The target is a putative bacterial pterin-4-alpha-carbinolamine dehydratase.

Target sequence: MHTPPSHPTPLLQQRCSHQTGPALDDSQAASLLTQLTAWDIQRAAQGDSAAVVLTRTFTFSDFHRTMAFVNAVAWIVHEQDHHPDLTVGYSRCTVNWSTHSVGGLSVNDFICAARIDALVA

Starting nanobody, numbered sequentially along its chain: QLQLVESGGGLVQPGGSLRLSCEASGFTISLGTIYWYRQAPGKQRELVAFILSVGNPFYADSVKGRFTISRDNAKNTVYLQMNSLRPEDTAIYYCAKYNFFTPSAADYWGKGTPVTVSS

Computed backbone of the complex, before any changes:
């Protein structure tokens, strides 16, 4: 039995895999973004370069909770073998996703972001 | 308020098995992500495993293949099945849930259940 392609598999049921296709276009990325909470897609601040990231900043009540989040994220990304850039402060963590092999965003970025959303739910 | 109570610890020989339970009481609200930590005497507490509300599990490298975390959301319970136990698994095991975003709310921790693995 086929799963119809018009029913996207929930991101939490998907697993990261090696990505060789082109980066997601804006329509594809926007569709996947609807499955996430408070994530934005941002382009490079320096102009028209192709640097694009899926980003969210989390704010915490103290450094202990910030680091508990960071450590749990590390486990998720190790399990998925797909890694973000993290900027960690005393009570903040900004998580930036991109997929180097496609030069932009791939489904992997969204799969991992969904797991982070579920982590904090 | 949600409370977490661990059970299932005990004394076991190397190679043996134990099943720990983490039962939530107080609210009927979804339990969310639950963590298992352990702390051996004189050591820092370490994360062993955690499970997302939808069932995705994650494990420390030292326990992969030996421990299985699972959940029964109808019972508000999370389990840690520990197989092939080794003396280095001796610790007090705690379950926990974080309140990451609520500034005045404490995290939830159980009292712990001791596990001793020795001949």
């Amino acid at each position: 039995m086929h799963t119809p392609p018009s029913h996207p598999t929930p991101l939490l049921q998907q697993r990261c895999s090696h990505q060789t296709g082109p980066a997601l276009d804006d329509s594809q990325a926007a569709s996947l973004l609807t499955q996430l909470t408070a994530w934005d897609i941002q382009r490079a601040a320096q102009g028209d370069s192709a640097a694009v990231v899926l980003t969210r900043t989390f704010t915490f009540s103290d450094f202990h909770r910030t680091m508990a989040f960071v450590n749990a994220v590390a486990w998720i990304v190790h399990e998925q073998d797909h890694h973000p850039d993290l900027t960690v402060g005393y009570s903040r963590c900004t998580v930036n996703w991109s997929t180097h092999s496609v030069g932009g965003l791939s489904v992997n970025d969204f799969i991992c972001a969904a797991r982070i959303d579920a982590l904090v739910a | 308020q949600l409370q977490l109570v661990e059970s299932g610890g005990g004394l076991v020989q190397p190679g043996g098995s134990l099943r720990l339970s983490c039962e939530a009481s107080g609210f009927t609200i979804s339990l969310g992500t639950i963590y298992w930590y352990r702390q051996a005497p004189g050591k820092q507490r370490e994360l062993v495993a955690f499970i997302l509300s939808v069932g995705n599990p994650f494990y420390a490298d030292s326990v992969k293949g030996r421990f299985t975390i699972s959940r029964d959301n109808a019972k508000n319970t999370v389990y840690l099945q520990m197989n092939s136990l080794r003396p280095e698994d001796t610790a007090i095991y705690y379950c926990a849930k974080y309140n990451f975003f609520t500034p005045s709310a404490a995290d939830y921790w159980g009292k712990g259940t001791p596990v001793t693995v020795s001949s």

Every structure and every effect on binding here is a computed prediction, not a measurement.

Q: The binder's F101 rests against target F58, F60 and V120, while its T102 has no steady partner. Does binding get worse or better with F101->L/T102->D?

A: Better, the prediction says, and this candidate becomes the reference, the design that further swaps build on. L101 keeps only V120, and the backbone of D102 hydrogen-bonds to target R65. An acid may suit that arginine's surroundings, but neither swap can be credited alone.

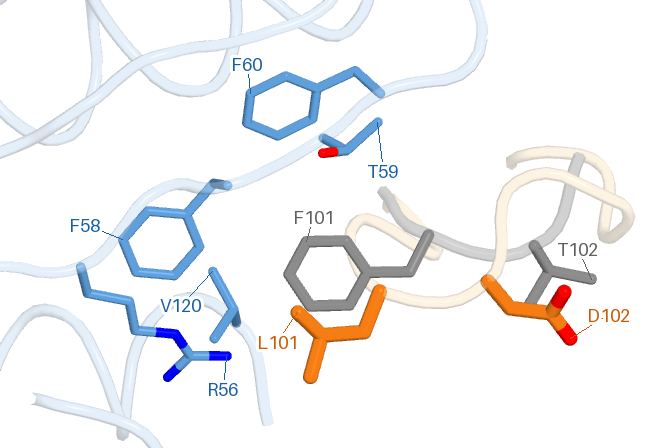
F101->L/T102->D, with old side chains in gray, new ones in orange, and target R56, F58, T59, F60 and V120 in blue. Here and below, any dashes link polar atoms that lie close in one sampled model; the text counts only contacts that most of the models share.

Q: Binder F50 lies against the target's helical residues A72, W75, I76 and L119, and D102 bonds through its backbone to target R65. How should F50->L/D102->E rank against the reference?

A: Far below it in predicted binding. No reliable pose emerges, so there are no new contacts to read. Losing a ring from a hydrophobic patch is a plausible cause, though the longer acid could contribute.

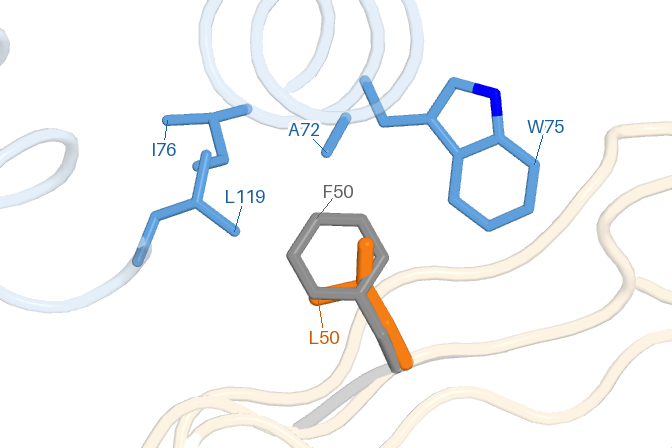
F50->L beside target A72, W75, I76 and L119.

Q: Near F50 and its patch, binder L52 touches target A118 and L119. If the reference acquired F50->W/L52->Y, which way would binding move?

A: Sharply downward, by prediction. The binder cannot be placed with confidence. Two enlarged side chains may crowd the target's helices, but their effects cannot be separated here.

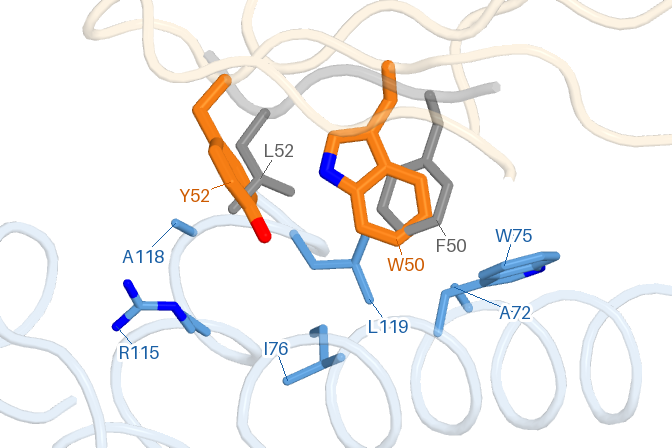
F50->W/L52->Y with target A72, W75, I76, R115, A118 and L119.

Q: The binder's own F58 leans on target W75, I76 and E79. What's the verdict on F58->Y?

A: Favourable: predicted binding improves, and Y58 joins the reference. Tyrosine touches the same residues, so the contacts do not explain the gain. Perhaps a hydroxyl suits the polar edge of this patch while the ring preserves the packing.

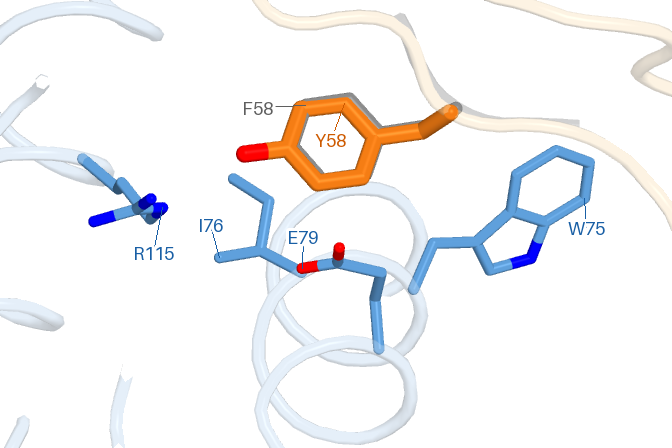
Binder F58->Y among target W75, I76, E79 and R115.

Q: Binder F50 spans target A72, W75, I76 and L119. Is binding worse or better with F50->L alone?

A: Much worse, as modelled. Leucine reaches only A72. It is still hydrophobic, so the position seems to need the breadth of the phenyl ring as well. This swap could by itself account for the earlier F50->L/D102->E result.

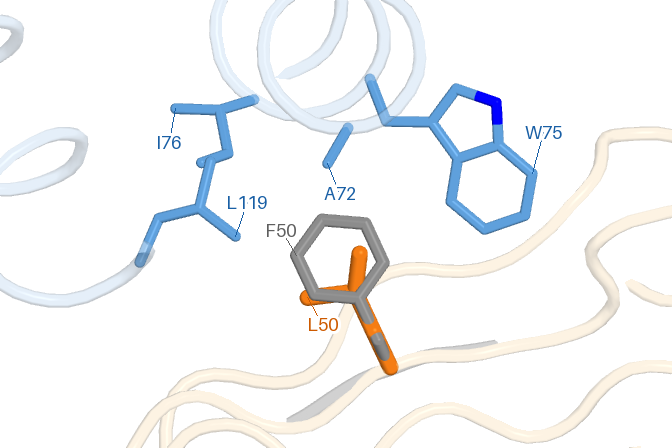
F50->L facing target A72, W75, I76 and L119.

Q: Where does F50->N rank, with a small amide replacing the binder's ring against target A72, W75, I76 and L119?

A: Far below the reference, by computation. N50 retains only W75. Binder Y35 now meets target A68 and A72, bonding to the A68 backbone, while binder L52 loses target A118. A polar side chain probably covers this greasy surface poorly, and the rearrangement does not make up for it.

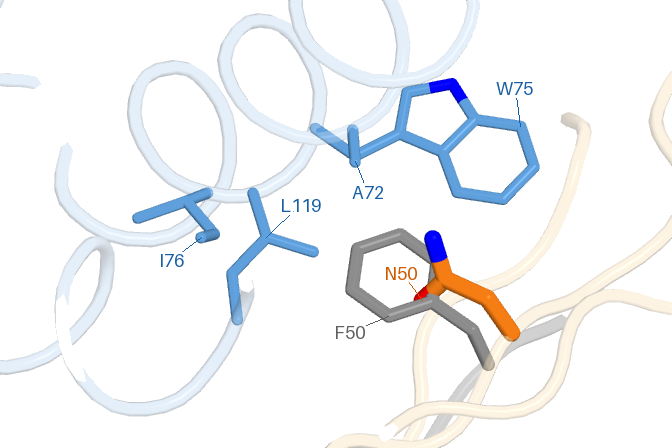
F50->N near target A72, W75, I76 and L119.

Q: Binder G32 grazes target A121, and the backbone of binder A105 bonds to target R65. Which direction would binding take with G32->S/A105->V?

A: Downward, the prediction suggests. S32 has no lasting contact and V105 keeps the backbone bond, so the contacts say little about why. Either swap might disturb the shape of its loop.

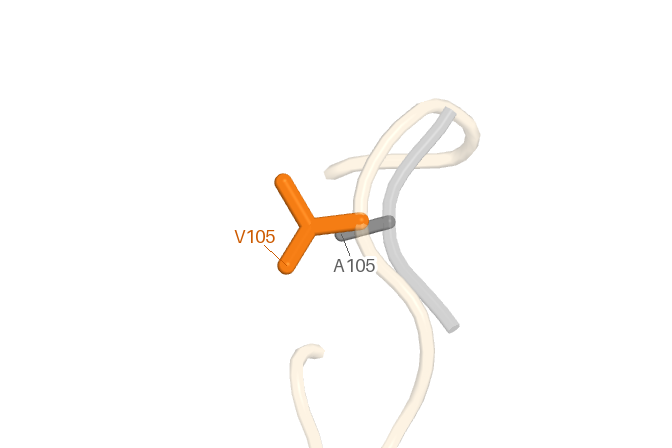
A105->V, with no target residue close enough to draw.

Q: Binder Y35 lightly brushes target A72 and L119, while Y58 sits on target W75, I76 and E79. What's the verdict on Y35->R/Y58->H?

A: Strongly unfavourable, with much weaker binding expected. The candidate finds no dependable pose. Arginine may bring a charge too near a hydrophobic surface, and histidine offers a smaller, more polar ring; either could be responsible.

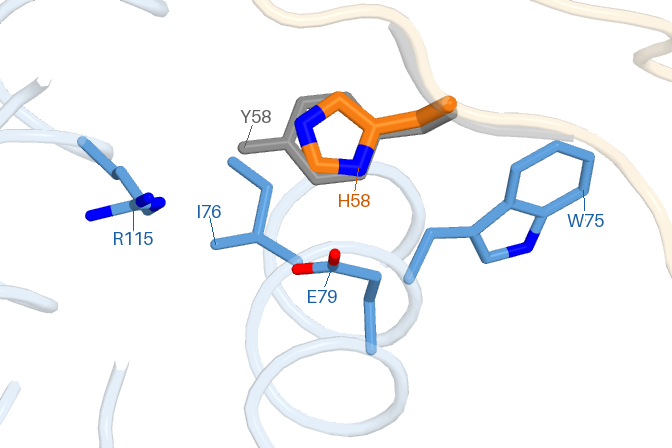
Y58->H laid onto the reference's pose, with target W75, I76, E79 and R115.

Q: Binder D102 makes a backbone hydrogen bond to target R65. Does D102->L make binding worse or better?

A: Worse, according to the prediction. Leucine settles against target S61, but the backbone bonds to R65 vanish at binder positions 99, 102 and 105. Aspartate may help hold this loop, CDR3, around the arginine, even though its own bond uses the main chain.

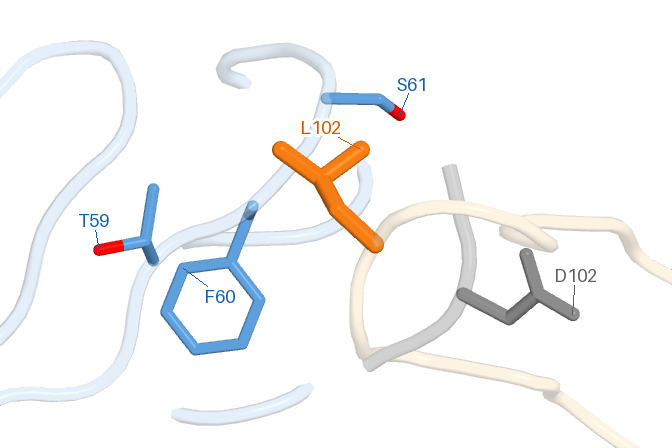
D102->L alongside target T59, F60 and S61.

Q: Binder N56 hydrogen-bonds to the backbone of target L12. How should N56->F be ranked?

A: About level with the reference in predicted binding, so N56 stays. The ring lies against target L12 and R115, but the hydrogen bond goes, and binder V54 loses its touch on L12. The gains and losses appear to cancel.

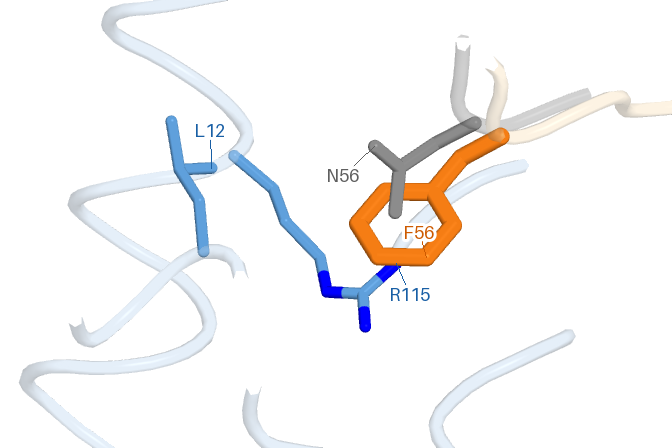
N56->F with target L12 and R115.

Q: The backbone of binder N99 bonds to target R65. Suppose the reference takes on N99->Y: where does binding go?

A: Steeply downward, as computed. The backbone bond survives, leaving the drop unexplained by contacts. Asparagine may support a loop conformation that a bulky ring cannot.

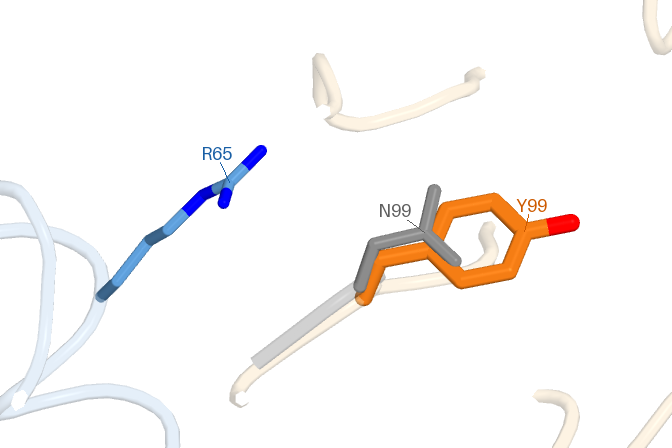
N99->Y next to target R65.

Q: What's the verdict on F50->W alone, enlarging the binder's ring against target A72, W75, I76 and L119?

A: Very unfavourable: predicted binding is far weaker. Tryptophan touches all the same residues, so lost contacts are not the cause. With leucine and asparagine also faring badly, the likely lesson is that this site fits the particular size and shape of phenylalanine.

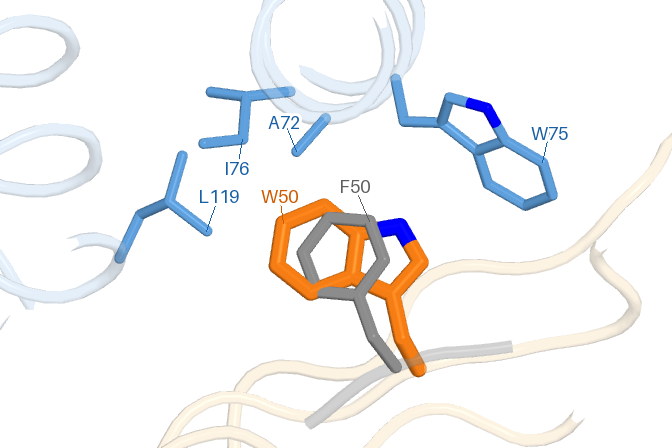
F50->W against target A72, W75, I76 and L119.

Q: Binder F100 nestles among target F60, A68, F69, L119 and V120. Does binding get worse or better with F100->R?

A: Far worse, by prediction, and no trustworthy pose remains. Those target residues form a nonpolar pocket, which probably cannot compensate for burying the charge of an arginine in place of an aromatic ring.

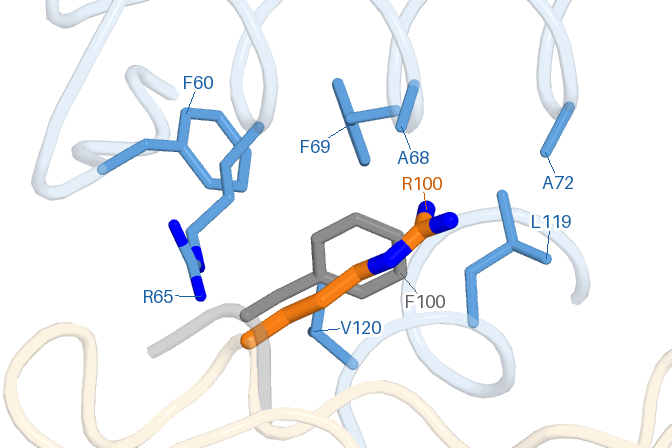
F100->R amid target F60, R65, A68, F69, L119 and V120.

Q: With binder N56 still bonded to the backbone of target L12, how does N56->L rank?

A: Above the reference in modelled binding, so L56 is carried forward. Leucine gives up the hydrogen bond and rests on target R115. Arginine has a hydrocarbon stem as well as a charged tip, and a modest aliphatic side chain may suit that setting. Phenylalanine also reached R115 without a gain, so shape probably matters too.

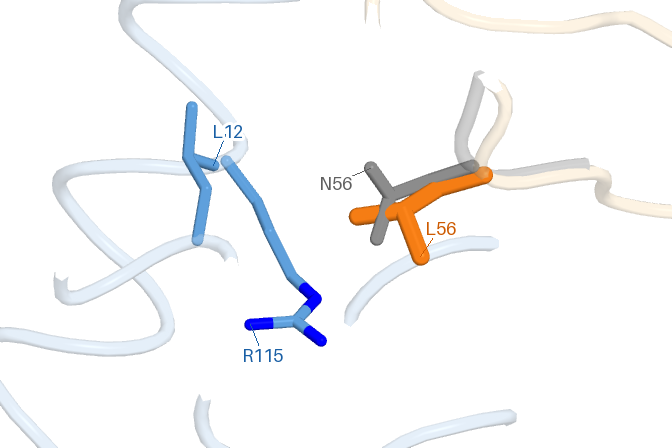
N56->L beside target L12 and R115.

Q: Binder L101 touches target V120. If it became tyrosine, L101->Y, which way would binding move?

A: Downward, the prediction says. Y101 keeps V120 and adds a hydrogen bond to target R56, while binder P103 meets target S61. However, target R65 loses both its packing with binder F100 and its bond to the D102 backbone. The new contacts seem to come at the expense of a more valuable hold on R65.

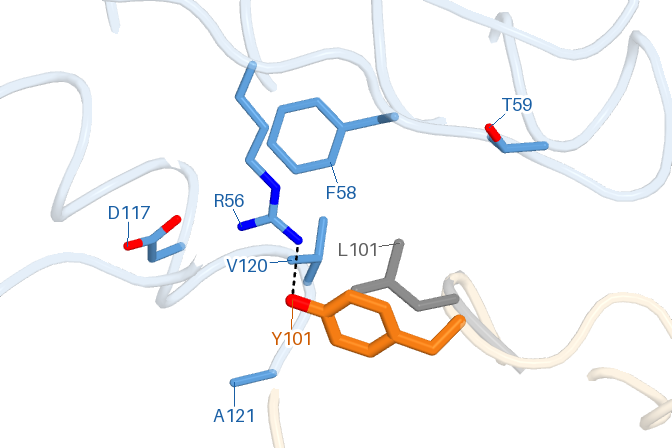
L101->Y with target R56, F58, T59, D117, V120 and A121.

Q: Binder D107 lies against target R65 and forms a salt bridge with it. What's the verdict on D107->W?

A: Unfavourable, with a large fall in computed binding. Tryptophan merely skims target A68. Binder Y98 picks up R65, but N99 and F100 lose it, and binder F50 parts from target L119. The charge pair probably anchors the loop, so removing it, or adding so much bulk, unsettles the wider interface.

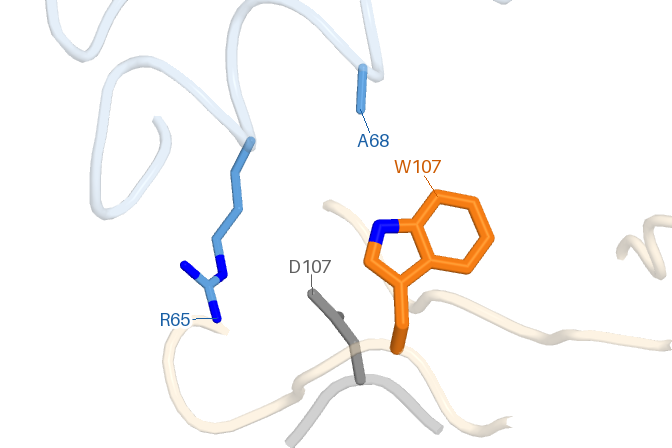
D107->W near target R65 and A68.

Q: Binder L56 rests on target R115. Where should L56->Y be placed relative to the reference?

A: Below it, by prediction. Tyrosine contacts target L12 and R115 and bonds to the L12 backbone, yet binder V54 loses L12, as it did with phenylalanine at 56. An aromatic ring here may displace its neighbour, so richer contacts at one residue need not help the whole.

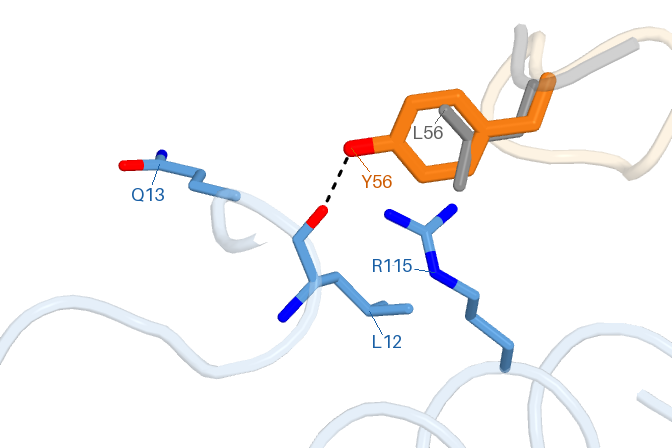
L56->Y alongside target L12, Q13 and R115.

Q: Binder L101 has target V120 as its partner. In which direction would L101->H send binding?

A: Downward, as modelled. Histidine stays on V120 and bonds to its backbone, and binder P103 gains target S61. Meanwhile binder N99, F100 and D102 all let go of target R65. As with tyrosine, a new polar bond seems to draw the loop away from its preferred arrangement.

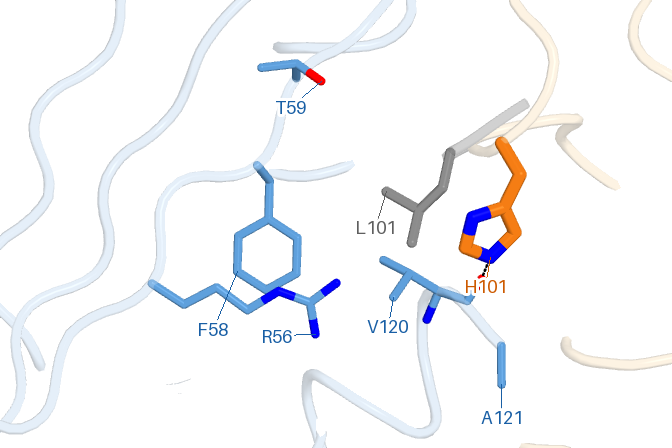
L101->H among target R56, F58, T59, V120 and A121.

Q: What's the verdict on L56->I, which moves the branch point of the binder side chain lying on target R115?

A: Neutral. Predicted binding is about unchanged, and L56 stays. Isoleucine only grazes target L12 and R115, which suggests that moderate size and aliphatic character count for more here than close packing on R115.

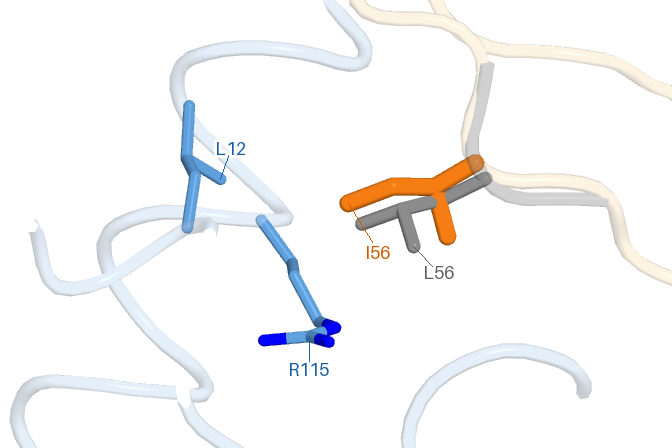
L56->I with target L12 and R115.

The best design of the series carries N56->L/F58->Y/F101->L/T102->D. It ranks far above the start in predicted binding, and its interface is modelled with confidence.

Final sequence: QLQLVESGGGLVQPGGSLRLSCEASGFTISLGTIYWYRQAPGKQRELVAFILSVGLPYYADSVKGRFTISRDNAKNTVYLQMNSLRPEDTAIYYCAKYNFLDPSAADYWGKGTPVTVSS

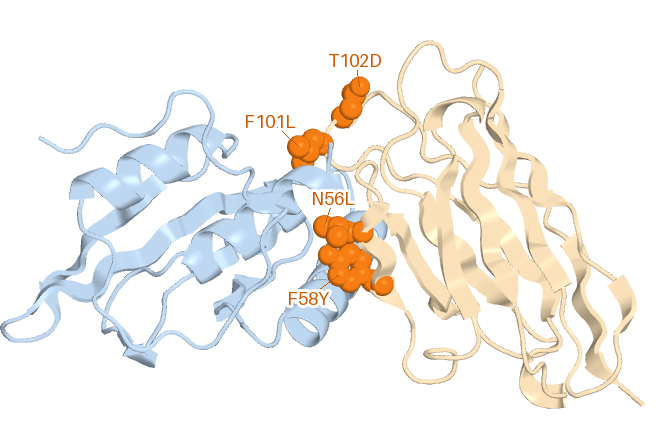
The whole final complex, with the target in pale blue, the binder in pale orange and the side chains that differ from the start as orange spheres.

Against this target, the predictions favour a binder with well-fitted phenylalanines on the hydrophobic surface. Binder F50 covers target A72, W75, I76 and L119, where smaller, polar and larger replacements all cost heavily. Binder F100 fills the pocket around target F60, A68, F69 and V120, a poor home for arginine. At binder position 58, tyrosine is preferred to phenylalanine, and in the final model it also hydrogen-bonds to target R115.

They also favour a CDR3 loop gathered around target R65, with a salt bridge from D107 and backbone bonds from N99, D102 and A105. That points to keeping aspartate at 102 and 107, asparagine at 99, and leucine at 101 against target V120. At binder position 56, beside target L12 and R115, a medium aliphatic side chain such as leucine or isoleucine does best. Binder T33, L47, V54, A60 and Y98 also touch the target, but their preferences are untested.

The swaps to avoid, on these predictions, are bulky rings at binder positions 99 and 107, polar rings at 101, and any that gain a local contact while loosening the hold on target R65.